Designing a nanobody against a bacterial RraA family protein

The target is a bacterial RraA family protein: MESKINLPAPLLPDSIIQRAKALGSALLADGMKDLGVENDGAMSRDINPVDIYMRVVGTAFTLETENGDNLPIHLSMKLLSEGYVMVIDGKGFSGAAYFGDLIARQARAVGAAAMIVDGCVRDRDELTEMGYPVFAAGFMQRGPVKKNPGRVNCPITCGGVRVNPGDLVVGDADGVTVVPREKIEEALAAAEKKDAYEVERREKIQAYTHAKVSGGKLFNLSPAWVDKQLVGLGIKL

The binder starts as this nanobody: DVQLQASGGGSVQAGGSLRLSCVASQNIQSLFFIGWYRQVPGSQRERVALIRNNRIDYAGSVEGRFTISRDNAKNSIYLQMNNLKPEDSAVYYCRANDNGNYWGQGTQVTVSS

Predicted complex (target, then binder):
Amino acid sequence: MESKINLPAPLLPDSIIQRAKALGSALLADGMKDLGVENDGAMSRDINPVDIYMRVVGTAFTLETENGDNLPIHLSMKLLSEGYVMVIDGKGFSGAAYFGDLIARQARAVGAAAMIVDGCVRDRDELTEMGYPVFAAGFMQRGPVKKNPGRVNCPITCGGVRVNPGDLVVGDADGVTVVPREKIEEALAAAEKKDAYEVERREKIQAYTHAKVSGGKLFNLSPAWVDKQLVGLGIKL
Amino acid sequence: DVQLQASGGGSVQAGGSLRLSCVASQNIQSLFFIGWYRQVPGSQRERVALIRNNRIDYAGSVEGRFTISRDNAKNSIYLQMNNLKPEDSAVYYCRANDNGNYWGQGTQVTVSS
């Protein structure tokens, strides 16, 4: 590919980062509904954290590679700083690892908050132990080549989602949700409304459980829409 | 770095209660998660309770008996342990995550039959 190396987009404000930390990938995907973003910004189910406790919220720093070529990752170390998340379009290539624990340790040292690749990584035991957030499509022990500078901080596609430099990236055990920078407030507000509803639902479920255990009076735990839909489908209970 | 100070362990008879405390060196609302793990000698540390993404997760073996809570003003979390059983005997550790893993010092809980 023809190479292009850009400076990173400005970091997102800390207030945005803290709101996204409180929500997580699933609530943000819910908040992305009806915003005209492909797949609600949700990366492919194949993109998973190396360990289920890995978490990230940060500002996208984007890379595009050729198959099994990690030279752009090495170049990026000169441009990274605190708060950026490396989002690596590895093109779904599974024939070699894009990086292992040493490169992840370097990324952490220069301040990158996480690494996300649409491709394979290696050194699973070491990555799990260090706890630094890494999300990948799988594991492969073969090493990469280092030939093409690729593209750095350009628009990419990773895990079936468009990612621009400066977008909000949120990752956890469920996967990765990307929110376009210009849609962040709408997505966060919608996700926060859904979170408030879920808090109320958890409290109602807890109250039902306590009533049942204590021999108290039970109530209809189902949301009202369920009963309406069953009637509309002609289902009698 | 996040520093964690755990306390509140001790000895208790089966059916008794204990309350553990963990104080963090920073605002716990800014963490990805914070919670409790425990370890019996010769075993791996296991999750007991975590607060993450505004949600609480419990290990099945303690659900209904243990309650995790937080006090944001004190940068603290607590584990209220009720109806304790001998199999709850372990060293309890506070754990936090903020782009890395941080562990507190352990506090021993001993439950005698």

All structures and outcomes here come from calculation, and none has been measured in an experiment.

What does Phe32Val do in the binder's CDR1 loop? The starting design cannot be placed reliably on the target, so the partners of Phe32 are unknown. Computed binding goes down. The mutant's placement is also uncertain, so contacts cannot explain the loss, and the starting design remains the baseline, the best design so far.

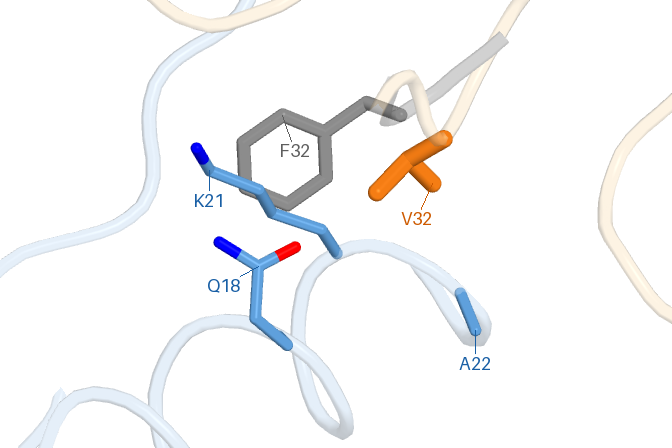
Phe32Val near target Gln18, Lys21 and Ala22, with the old binder laid onto the new pose, the old side chain gray, the new one orange and target residues blue. Throughout, dashed lines are the polar contacts of just the one model drawn; the text counts only contacts that most of the models share.

How does Phe32Leu, which puts a larger aliphatic side chain at the same position, compare with the baseline? It too is a poorer predicted binder, again without a dependable pose. The two trials suggest that the aromatic ring matters, and Phe32 stays.

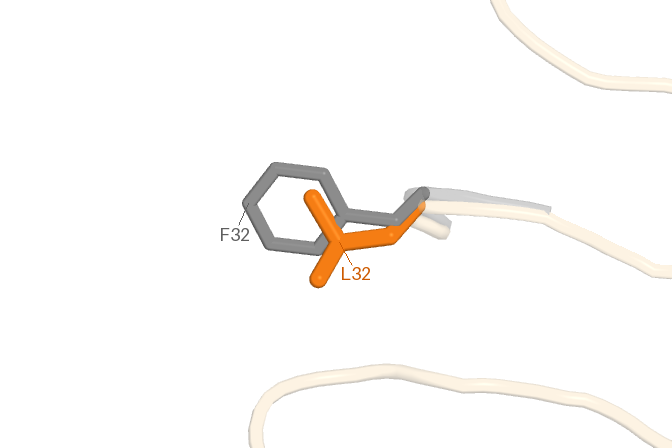
Phe32Leu, with the old binder laid onto the new pose and no target residue close enough to draw.

What follows from reversing a charge in CDR2 with Arg52Glu, where the old contacts are likewise unknown? The result is a large predicted gain. The nanobody now takes a defined position, with Glu52 forming a salt bridge to target Arg55. The original arginine was probably repelled by that positive charge. This mutant becomes the baseline.

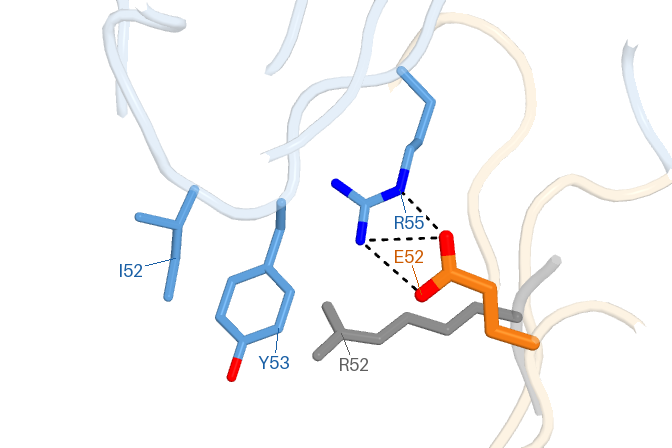
Arg52Glu with target Ile52, Tyr53 and Arg55.

Next door, binder Asn53 rests against target Ala22. What happens when Asn53Gly removes its side chain? Computed binding goes up, and the mutation is kept. Gly53 only grazes Ala22, so no added contact explains the gain. Glycine may relieve crowding or let the loop bend more comfortably.

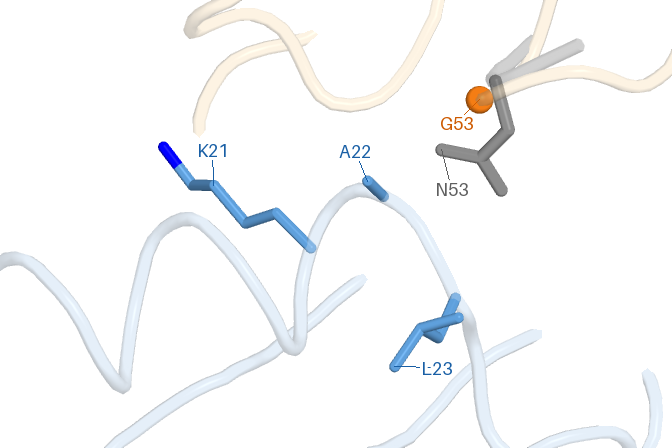
Asn53Gly with target Lys21, Ala22 and Leu23.

The binder has its own Arg55, in CDR2, which hydrogen-bonds to the backbone of target Leu23 and lies against the like-charged target Arg202. How does Arg55Glu fare? The calculation disfavors it, and the baseline stands. Glu55 keeps the packing and forms a salt bridge with Arg202, but loses the bond to Leu23. A new charge pair apparently need not repay what the old side chain supplied.

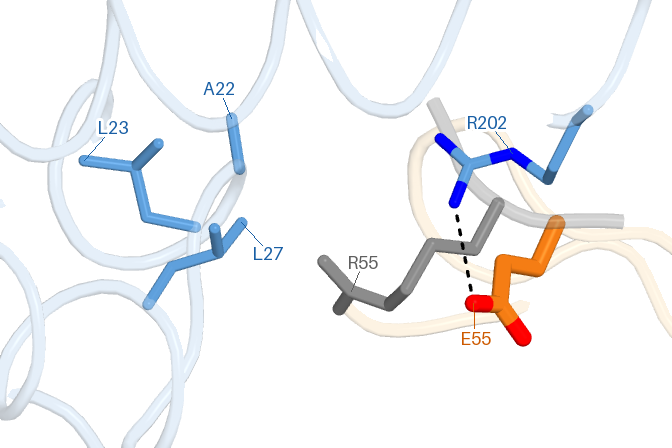
Binder Arg55Glu with target Ala22, Leu23, Leu27 and Arg202.

Also in CDR2, Asn54 meets a target helix, hydrogen-bonding to Asp195 and touching Val199. What does Asn54Tyr bring? It brings a large predicted loss and is dropped. Tyr54 hardly reaches Asp195, the hydrogen bond and Val199 contact are gone, and binder Arg55 no longer packs against target Arg202. The ring seems too bulky for a site that suits a small polar group.

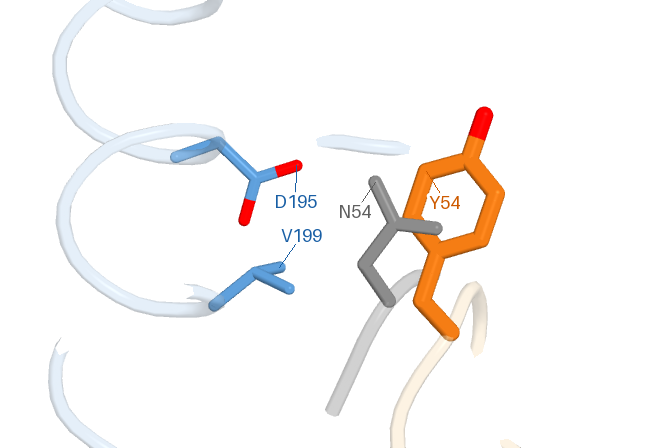
Asn54Tyr with target Asp195 and Val199.

What if Arg55Tyr replaces the binder arginine that spans target Leu23 and Arg202? This is a poorer predicted binder than the baseline. Tyr55 packs against target Leu27, Glu198 and Arg202 and hydrogen-bonds to Glu198, so it has no shortage of contacts. Like glutamate, though, it lacks the bond to the Leu23 backbone, which may be the cost.

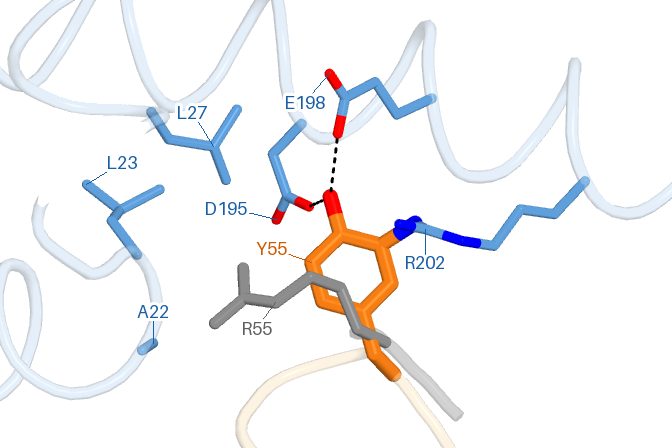
Binder Arg55Tyr with target Ala22, Leu23, Leu27, Asp195, Glu198 and Arg202.

And what of Arg55Thr, which puts a small neutral residue in place of that same arginine? Computed binding falls again, with Thr55 only brushing target Arg202. All three replacements remove the like-charge pairing, yet none is favored. Arginine's reach to the target backbone plausibly outweighs the repulsion, and it stays.

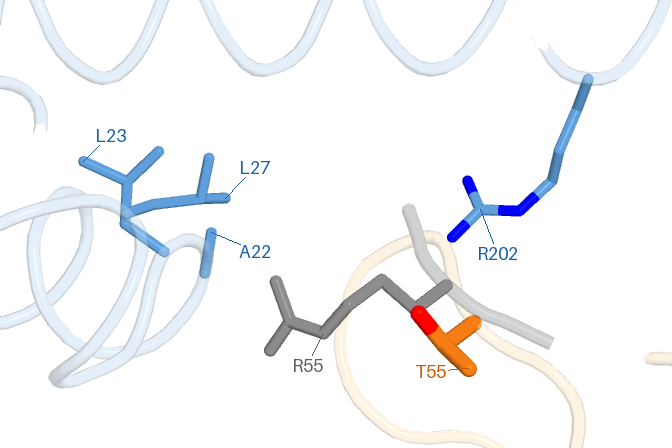
Binder Arg55Thr with target Ala22, Leu23, Leu27 and Arg202.

In CDR1, Ser30 uses its backbone to hydrogen-bond to target Lys21. What is the effect of Ser30Arg? It gives a predicted gain and joins the baseline. Arg30 preserves the backbone bond, lies along target Gln18 and forms a salt bridge with target Asp14. The long side chain likely helps by adding partners along this helix while giving up none.

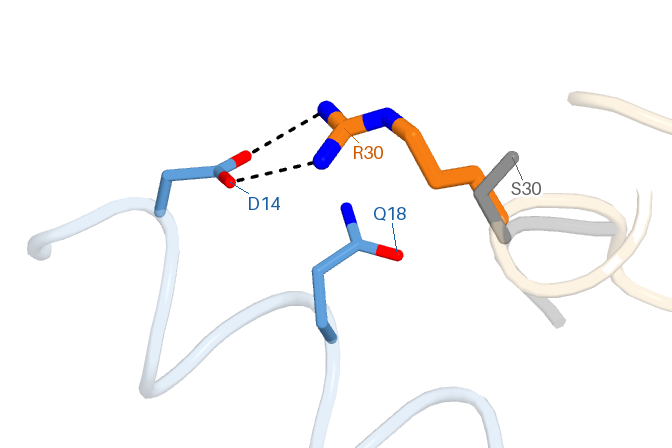
Ser30Arg with target Asp14 and Gln18.

Binder Glu52 pairs with target Arg55. How does the design respond to Glu52Met, which is similar in length but uncharged? Computed binding drops sharply, so glutamate is retained. Met52 finds no lasting partner, and binder Asn54 loses its contact with target Val199. With both arginine and methionine far behind, the negative charge itself appears to be what counts.

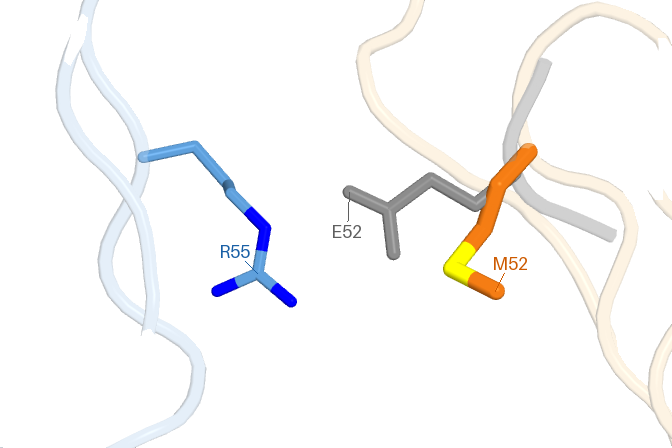
Glu52Met with target Arg55.

In CDR3, Asp98 makes a salt bridge with target Lys21. What happens when Asp98Asn neutralizes it? Predicted binding is essentially unchanged, and the baseline keeps Asp98. Asn98 hydrogen-bonds to Lys21, while the charges of binder Arg55 and target Arg202 are no longer close. Either change might offset the missing salt bridge.

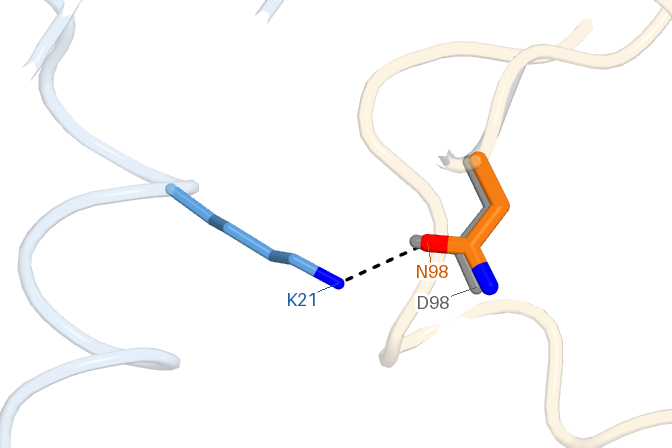
Asp98Asn with target Lys21.

Its CDR3 neighbor Asn99 makes only glancing contact with target Arg55, Val56, Ala113, Gly131, Tyr132 and Pro133. How does Asn99Tyr do? It is a better predicted binder and is carried forward. Tyr99 settles against target Val56, Val57, Ala113 and Pro133 and hydrogen-bonds to the Val57 backbone. The ring probably fills a nonpolar patch that asparagine left largely uncovered.

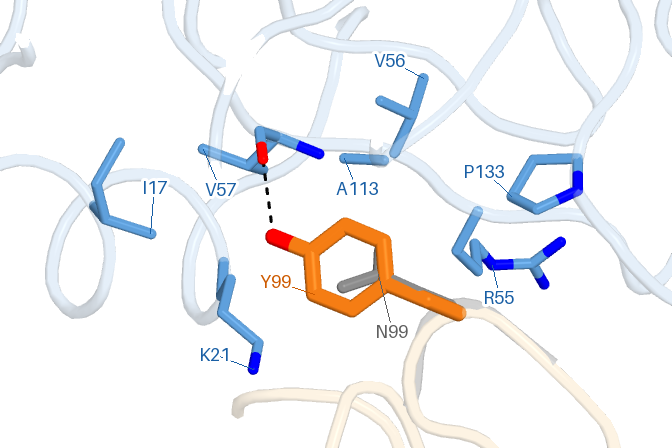
Asn99Tyr with target Ile17, Lys21, Arg55, Val56, Val57, Ala113 and Pro133.

Back in CDR1, Leu31 only skims target Lys21. What comes of making it polar with Leu31Gln? The outcome is a predicted loss, and leucine stays. Gln31 has no stable target contact, and binder Tyr99 picks up packing with target Lys21 while losing it with Val57. Leucine may therefore help position the loops, despite touching little itself.

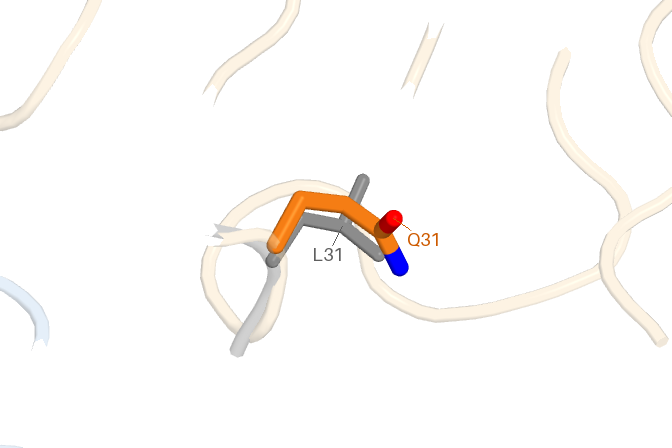
Leu31Gln, with no target residue near enough to be shown.

Phe33, in the same loop, lies against target Tyr53 and Arg55. Where does Phe33Ser leave the design? It is disfavored by the calculation and is not kept. Ser33 holds no steady contact, and packing is also lost between binder Asn54 and target Val199, binder Arg95 and target Tyr53, and binder Tyr99 and target Val57. The ring seems to help seat all three loops.

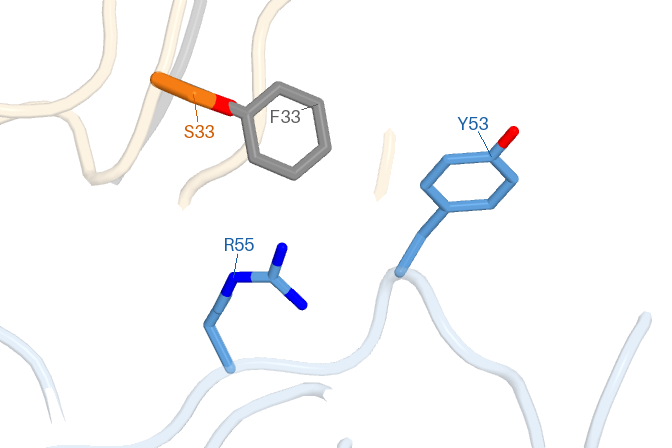
Phe33Ser with target Tyr53 and Arg55.

Asn101 in CDR3 lightly touches target Gly131. What does adding a charge with Asn101Asp do? Computed binding stays about level, and the baseline is unchanged. Asp101 comes near the like-charged target Asp51, seemingly at little cost, perhaps because it lies at the edge of the interface.

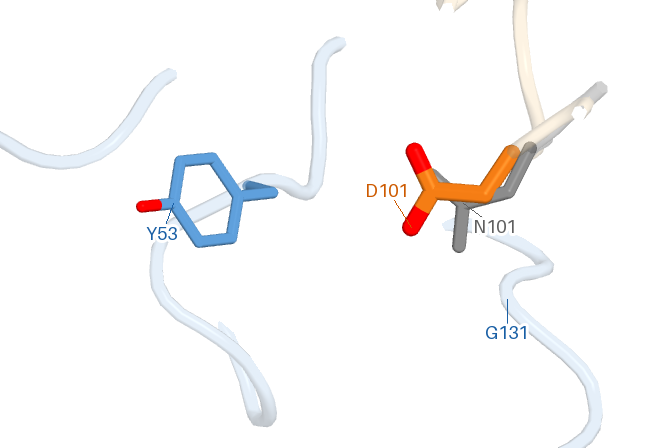
Asn101Asp with target Tyr53 and Gly131.

The best design combines Ser30Arg, Arg52Glu, Asn53Gly and Asn99Tyr, and is a far better predicted binder than the start, with a confidently modelled interface: DVQLQASGGGSVQAGGSLRLSCVASQNIQRLFFIGWYRQVPGSQRERVALIEGNRIDYAGSVEGRFTISRDNAKNSIYLQMNNLKPEDSAVYYCRANDYGNYWGQGTQVTVSS

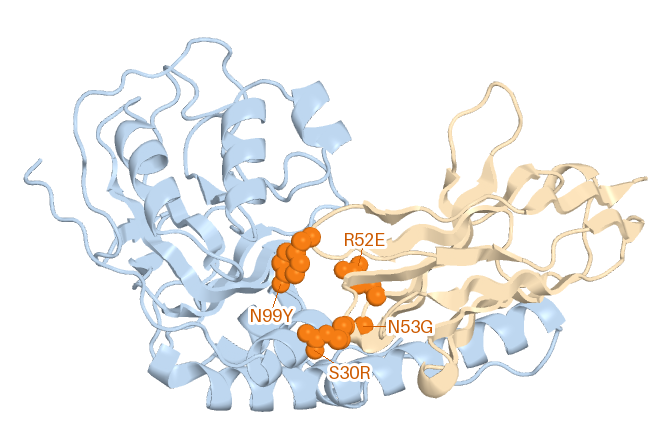
The final complex, with the target pale blue, the binder pale orange and side chains that differ from the start as orange spheres.

What, then, does this target want from a binder? The predictions most strongly favor a negative side chain at binder position 52, facing target Arg55, and a compact hydrogen-bonding residue at 54, facing target Asp195. They also favor aromatic rings on the binder: Phe33 against target Tyr53 and Arg55, Tyr99 on the nonpolar patch around target Val56 and Val57, and Phe32, which in the final model meets those valines along with target Lys21 and Arg55. Arginine is preferred at binder position 30, where it reaches target Asp14, as are leucine at 31 and glycine at 53. Binder positions 98 and 101 accept either aspartate or asparagine.

The predictions argue against removing the binder's negative charge at 52, putting a bulky ring at 54, shrinking either phenylalanine or making 31 polar. They also favor keeping binder Arg55 despite the like charge beside it, although its bond to target Leu23 is not among the final contacts, so the reason remains uncertain.